# Mutating a minibinder against urease subunit gamma

The target is urease subunit gamma: MGMNLSPKEMERLTVFMAAELARRRKDRGVKLNHPETVAYISDWACEAAREGKSVSRIRSEATQLLTREDVMEGVPELVDMIQVEPVFPDGTKLVTIHDPIRADDPEQLETVDPAPDADLETEGSR

The starting binder is: SWTPKERELYSLLEQKAEALLDYLDEEFLKKGNVSEEYRRAYEEKSDRLWDRINEVMREIARENQ

This is the structural model for those sequences.
């Protein structure tokens, strides 16, 4: 195994661990602060891109990950935009997620039906 | 079950992530105006943790041969 990670690989691993801490805090009922919220969403977006979800699908689904109950007061208004450059199967692309925390509680979350191009593009029937 | 070195690796990764989270929260609270001393102290801590992480990863690799 290559033990010396590139700077970019180091950054990705650090974001992963920050998100892991955020997930554990959320699972314990601890409200997330600003950087924990950004890490949580950023890590999810990177994994979604690696799985082959489209940019447009990532933008829509990322707004359904957290609710106001999950974060400290004021955080939804402070996290008004998250920019990440995740690695997709076909290359690195910029993803900008606007207003990712919109729902007050889980009952307000939307069920995201996959867009046809988002679900079908990875099967070669594409 | 984890070995003592694997537990140390996980702890180092948590420490590095926690240091990052603390720094970003401070940067946010100061609206980007963290002092040079604070930023340098964070960078030194983060670099030390990363170096130790690499050392522990190499030790684990040697132990698994």
């Amino acid at each position: 195994m290559g033990m010396n990670l590139s700077p970019k690989e180091m950054e990705r691993l650090t974001v992963f661990m920050a998100a892991e801490l955020a997930r554990r805090r959320k699972d314990r009922g601890v409200k997330l602060n600003h950087p924990e919220t950004v890490a949580y969403i950023s890590d999810w977006a990177c994994e979604a891109a690696r799985e082959g979800k489209s940019v447009s699908r990532i933008r829509s689904e990322a707004t359904q990950l957290l609710t106001r109950e999950d974060v400290m007061e004021g955080v939804p208004e402070l996290v008004d935009m998250i920019q990440v450059e995740p690695v997709f199967p076909d290359g690195t692309k910029l993803v900008t997620i606007h207003d990712p925390i919109r729902a007050d509680d889980p009952e307000q979350l939307e069920t995201v039906d996959p867009a046809p191009d988002a679900d079908l593009e990875t099967e070669g029937s594409r | 079950s984890w070995t003592p070195k694997e537990r140390e690796l996980y702890s180092l990764l948590e420490q590095k992530a926690e240091a990052l989270l603390d720094y970003l929260d401070e940067e946010f609270l100061k609206k980007g105006n963290v002092s040079e001393e604070y930023r340098r102290a964070y960078e030194e801590k983060s670099d030390r943790l990363w170096d130790r992480i690499n050392e522990v990863m190499r030790e684990i690799a040697r132990e698994n041969q």

All structures and binding outcomes here are computational estimates, and none has been measured.

## The central helix contacts and the target's N-terminal loop

The first variant changes binder glutamate 14 to leucine and aspartate 25 to glutamate, both in helix 1. Glu14 lies against target Met17 and forms a salt bridge with target Arg24, while Asp25 rests on target Pro35. Compared with the starting design, this binder shows a large loss of predicted affinity. It has no reliable modelled placement. Leucine cannot keep the salt bridge, a plausible cost, though either mutation could contribute.

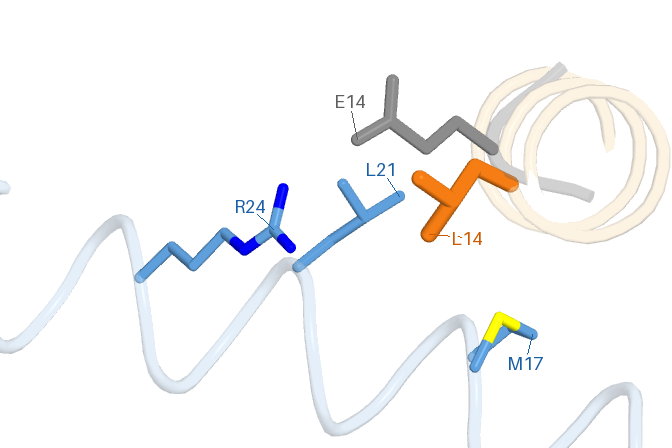
Glutamate 14 to leucine, with the old side chain gray, the new one orange, and target Met17, Leu21 and Arg24 blue. Dashes in these pictures mark polar contacts in a single prediction; only those that persist from model to model count as bonds in the text.

Again from the start, glutamate 18 goes to methionine and phenylalanine 28 to tyrosine. Glu18 pairs with target Arg25, and Phe28 touches target His34 and Leu78. Should the binder carry both mutations, its affinity is predicted to fall steeply. The resulting complex is too uncertain to read, but losing a charge pair or adding a hydroxyl to the ring may be responsible.

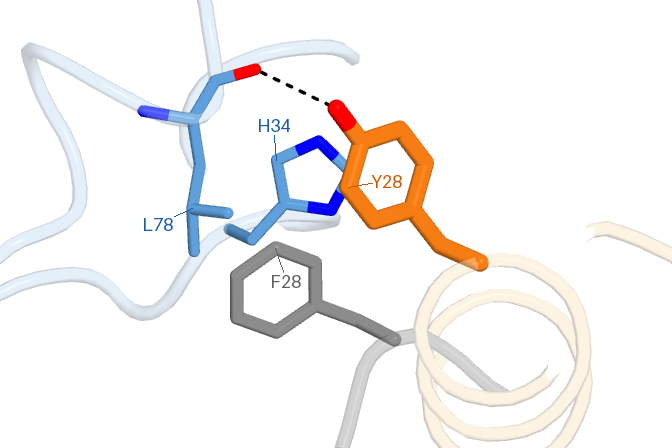
Phenylalanine 28 to tyrosine, beside target His34 and Leu78.

In helix 2, a variant changes tryptophan 50 to tyrosine and methionine 57 to glycine. Trp50 contacts target Leu5 and Met10, and Met57 reaches target Met1. Together these mutations favor predicted binding, and this becomes the current lead. Tyr50 keeps the Met10 contact and hydrogen-bonds to the backbone of target Leu5, while Gly57 has no stable partner. Binder Ile53 and Asn54 now meet target Met10 and Asn4, respectively. Smaller side chains may let the helix settle closer, though neither mutation can be credited alone.

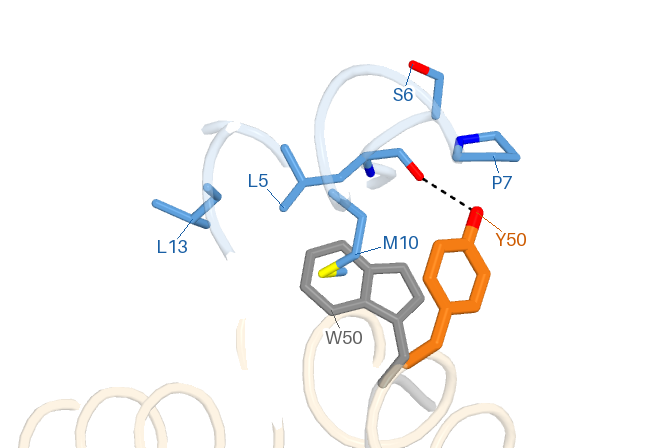
Tryptophan 50 to tyrosine, near target Leu5, Pro7 and Met10.

## Around target His34 and Pro35

On this lead, glutamate 14 goes to tyrosine and leucine 21 to phenylalanine. Glu14 engages target Met17 and Arg24, and binder Leu21 sits among target Ala18, Leu21, Pro35 and Glu36. Relative to the current lead, the variant shows a large drop in predicted affinity. No dependable binding geometry emerges. A ring may crowd the space around position 21, and the Arg24 charge pair is forfeited too.

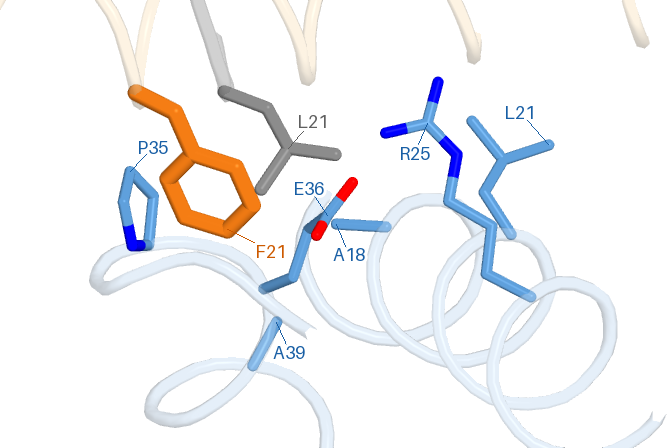
Leucine 21 to phenylalanine, among target Ala18, Leu21, Pro35 and Glu36.

The next variant changes aspartate 25 to leucine and aspartate 51 to asparagine. Asp25 touches target Pro35, whereas Asp51, in helix 2, has no lasting target contact. With both mutations, affinity is expected to fall sharply. The binder cannot be placed with confidence. Position 25 may prefer a polar group, but an indirect effect from position 51 remains possible.

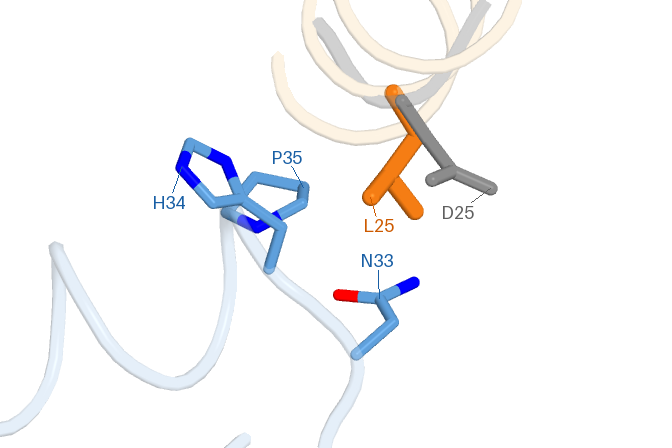
Aspartate 25 to leucine, overlaid on the earlier design's pose beside target Asn33, His34 and Pro35.

Another variant changes leucine 20 to asparagine and phenylalanine 28 to asparagine. Leu20 lies on target Thr14, and Phe28 against target His34 and Leu78. The pair disfavors predicted binding. Asn20 still meets Thr14, and Asn28 keeps His34 but loses Leu78. An amide may cover the threonine's methyl group less well than leucine does, although the two mutations' effects cannot be separated.

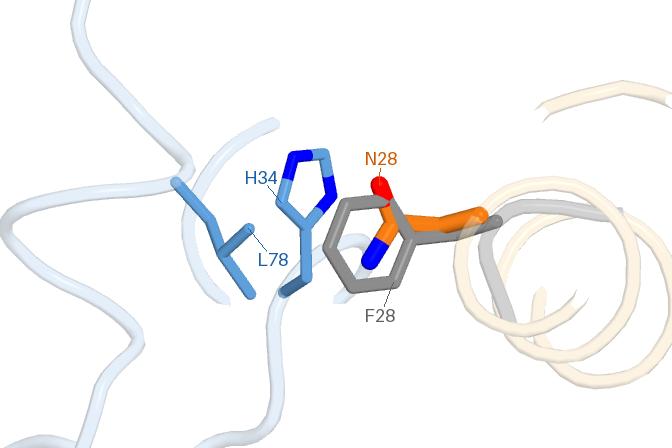
Phenylalanine 28 to asparagine, with target His34 and Leu78.

Next come aspartate 25 to proline and asparagine 54 to arginine. Asp25 contacts target Pro35, while Asn54 touches target Asn4 and hydrogen-bonds to the backbone of target Leu5. Against the current lead, this binder shows much weaker predicted binding. Its contacts cannot be assigned. Proline probably distorts helix 1 because it lacks a backbone NH, and arginine may be too long to reproduce the hydrogen bond.

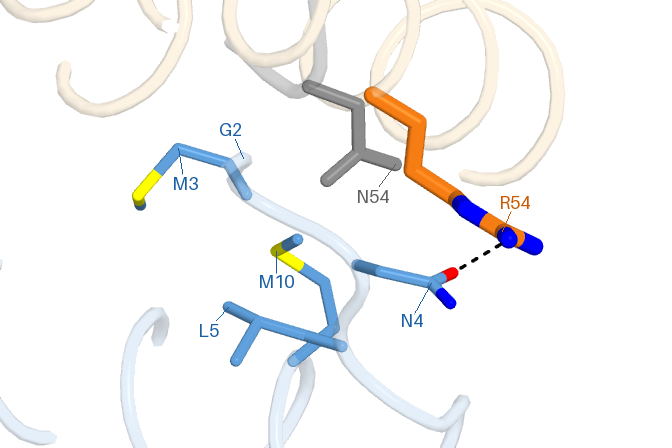
Asparagine 54 to arginine, near target Met3, Asn4 and Leu5.

A further variant changes aspartate 25 to glutamine and returns glycine 57 to methionine. Asp25 rests on target Pro35, and Gly57 makes no consistent contact. If the binder carries both, its computed affinity rises, making this the current lead. Gln25 spans target Asn33 and Pro35, and Met57 lies against target Met3 and Leu5. Either set of added contacts could help, as could methionine's greater tendency to form a helix.

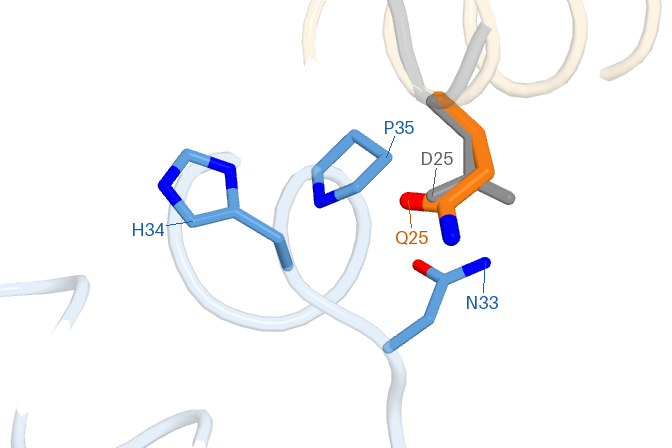
Aspartate 25 to glutamine, beside target Asn33, His34 and Pro35.

## Along helix 1, from target Met17 to His34

Glutamate 14 to glutamine now comes alone, at the binder residue that touches target Met17 and pairs with target Arg24. This mutation disfavors modelled binding. Gln14 retains the Met17 contact but loses the salt bridge. Since the two side chains have nearly the same shape, the negative charge is probably what matters.

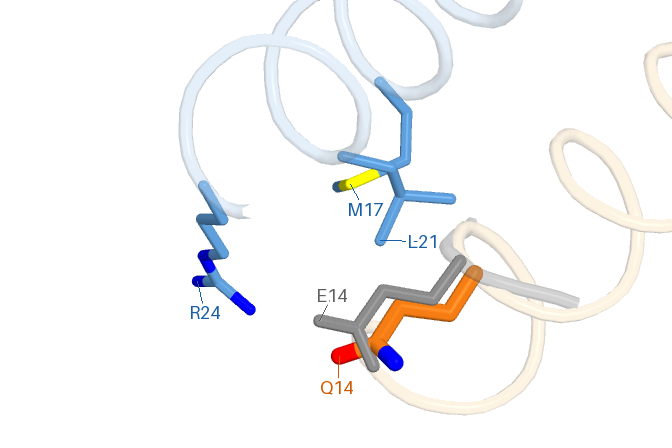
Glutamate 14 to glutamine, with target Met17, Leu21 and Arg24.

The following variant changes leucine 13 to tyrosine and asparagine 54 to leucine. Binder Leu13 meets target Leu13 and Met17, and Asn54 engages target Asn4 and the Leu5 backbone. Compared with the current lead, it loses a great deal of predicted affinity. The model finds no convincing arrangement. Tyrosine may be too bulky for this hydrophobic patch, and a leucine side chain at 54 cannot hydrogen-bond.

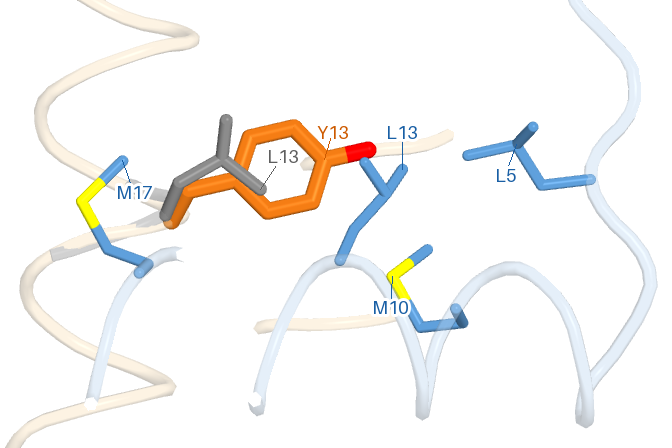
Leucine 13 to tyrosine, facing target Met10, Leu13 and Met17.

Phenylalanine 28 to serine removes the binder ring that contacts target His34 and Leu78. Should the binder carry this mutation, its affinity is predicted to rise, and it becomes the current lead. Ser28 stays against His34 and gains a hydrogen bond to it. That polar interaction seems to suit the site better than a large ring, and the Leu78 contact appears dispensable. Asparagine here made no such bond.

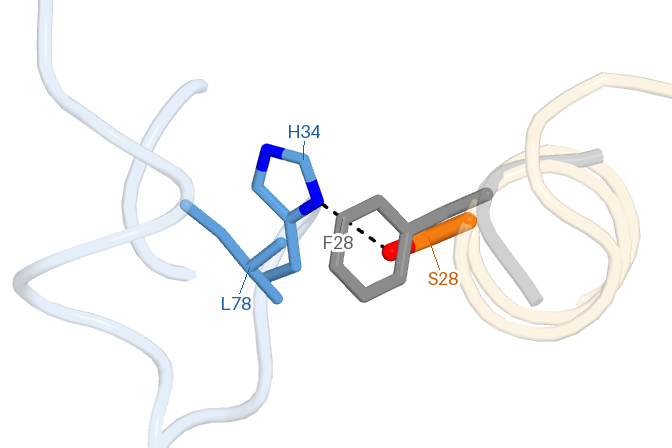
Phenylalanine 28 to serine, beside target His34 and Leu78.

With Ser28 in place, leucine 21 goes to tyrosine and arginine 58 to valine. Binder Leu21 nestles among target Ala18, Leu21, Pro35 and Glu36, while Arg58 hydrogen-bonds to target Asn4. These mutations strongly disfavor predicted binding. The binder's position becomes uncertain. Both variants with a ring at 21 fare badly, suggesting limited room, though each carries a second mutation.

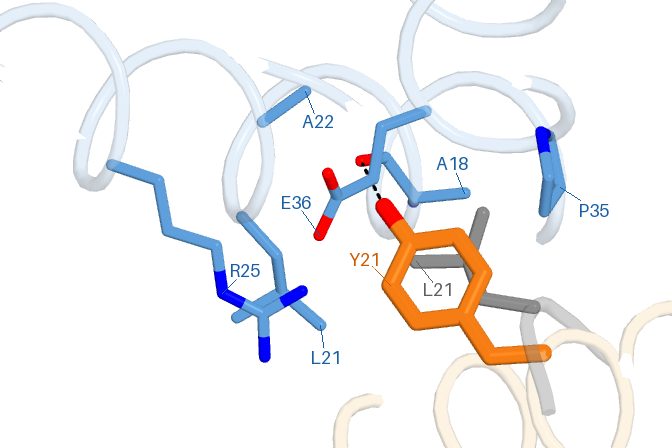
Leucine 21 to tyrosine, among target Ala18, Leu21, Pro35 and Glu36.

## The middle of the interface and its flanks

Another variant changes lysine 16 to glutamine and leucine 24 to glutamate. Lys16 leans on target Met10, and Leu24 on target Pro35. Relative to the current lead, predicted affinity is essentially unchanged, and the mutations are not kept. Gln16 shifts to target Thr14, while Glu24 still touches Pro35. These positions may be exposed enough for a side chain's carbons to make contact while its polar tip stays in water.

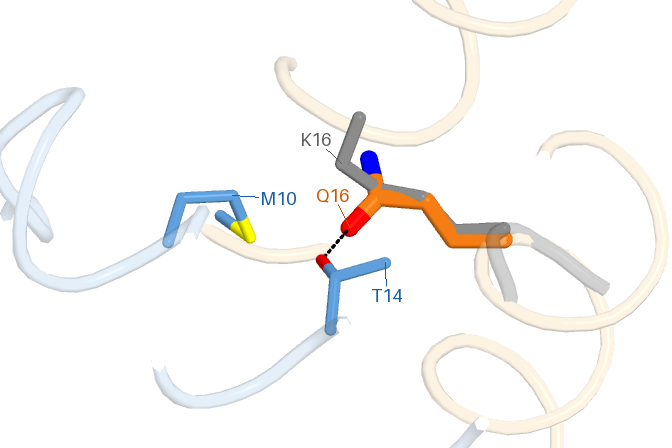
Lysine 16 to glutamine, with target Met10 and Thr14.

In helix 2, tyrosine 50 goes to valine and arginine 58 to tryptophan. Tyr50 touches target Met10 and hydrogen-bonds to the target's Leu5 backbone, and Arg58 bonds to target Asn4. With this pair, affinity is expected to hold about steady, so the lead stays. Val50 keeps Met10, and Trp58 only grazes target Gly2 and Asn4. The contacts do not explain why losing two hydrogen bonds costs so little.

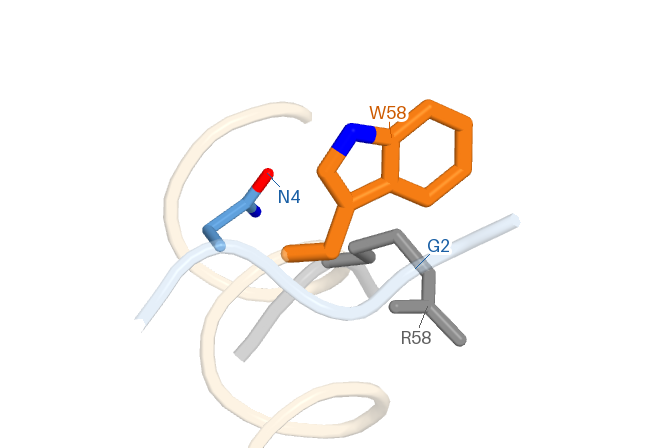
Arginine 58 to tryptophan, near target Gly2 and Asn4.

Back in helix 1, lysine 16 goes to valine and alanine 17 to leucine. Lys16 contacts target Met10, and Ala17 sits against target Met17 and Ala18. The combination weighs heavily against predicted binding. No trustworthy complex results. Leucine probably cannot fit where alanine lets the helices approach closely, and valine may also destabilize the binder's helix.

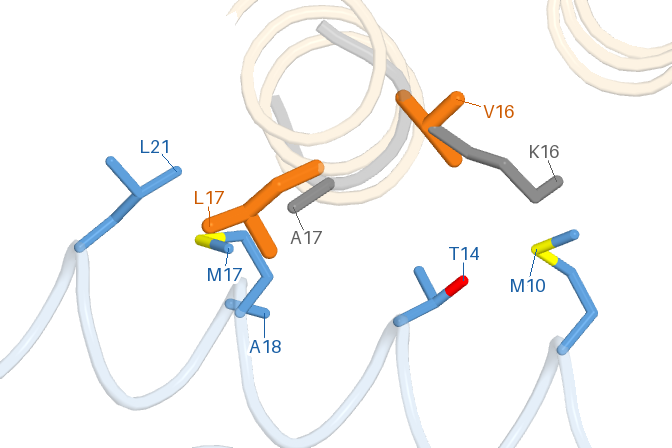
Alanine 17 to leucine and lysine 16 to valine, overlaid on the earlier design's pose near target Met10, Thr14, Met17 and Ala18.

The next variant changes glutamate 18 to aspartate and glutamine 65 to isoleucine. Glu18 touches target Leu21 and pairs with target Arg25, while Gln65, at the binder's tail, has no regular partner. Compared with the current lead, this binder loses predicted affinity. Asp18 keeps both interactions and Ile65 gains none, so the contacts offer no explanation. The shorter aspartate might form the salt bridge with poorer geometry.

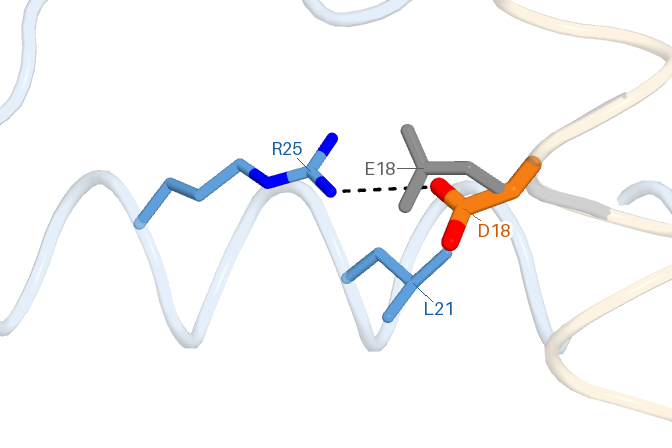
Glutamate 18 to aspartate, with target Leu21 and Arg25.

Near the end of helix 2, arginine 58 goes to histidine and alanine 61 to isoleucine. Arg58 hydrogen-bonds to target Asn4, and Ala61 just brushes target Met3. Should the binder carry both, its computed affinity stays about level, and the lead is unchanged. His58 keeps the Asn4 bond and adds one to the Met3 backbone, and both new residues lie against Met3. Extra contacts with this possibly mobile end of the target may be worth little.

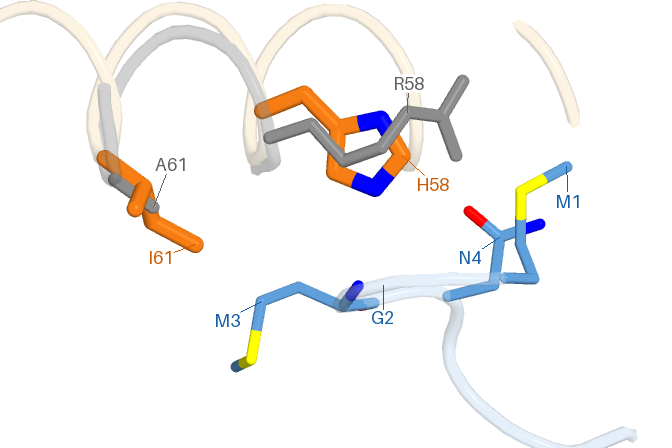
Arginine 58 to histidine and alanine 61 to isoleucine, beside target Met1, Gly2, Met3 and Asn4.

## The whole interface

The best design overall carries aspartate 25 to glutamine, phenylalanine 28 to serine and tryptophan 50 to tyrosine, with Met57 restored. Its interface is modelled with confidence, and it is predicted to bind far better than the start.

Its sequence is: SWTPKERELYSLLEQKAEALLDYLQEESLKKGNVSEEYRRAYEEKSDRLYDRINEVMREIARENQ

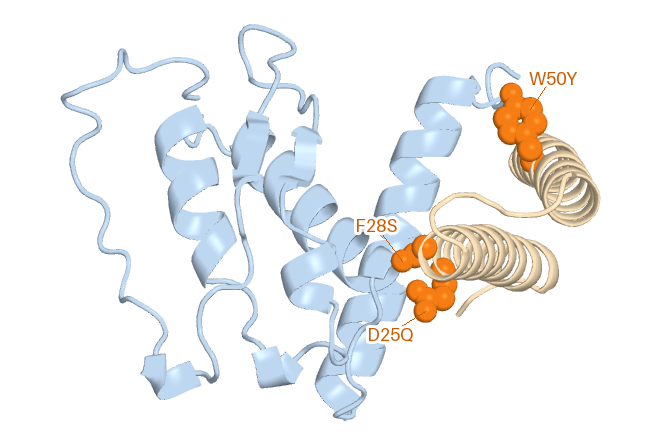
The final complex, with the target pale blue, the binder pale orange, and side chains that differ from the start as orange spheres.

The predictions favor a compact hydrophobic face on binder helix 1: leucines at 13, 20 and 21 around a small Ala17, covering the target from Leu13 to Leu21 and reaching its Pro35. Alongside, they favor glutamates at 14 and 18 to pair with target Arg24 and Arg25. Near target Asn33, His34 and Pro35, the preferred residues are neutral and polar, Gln25 and Ser28. Only the preferences for Glu14 and Ser28 rest on single mutations.

On helix 2, Tyr50, Ile53, Asn54 and Met57 engage the target's N-terminal loop and Met10 through hydrophobic contact and hydrogen bonds to its backbone. Binder positions 16, 24, 50, 58 and 61 tolerate some substitution. The predictions argue against added bulk at 13, 17 or 21, losing either salt bridge, shortening Glu18, placing leucine or proline at 25, and replacing Asn54 with a long or nonpolar side chain.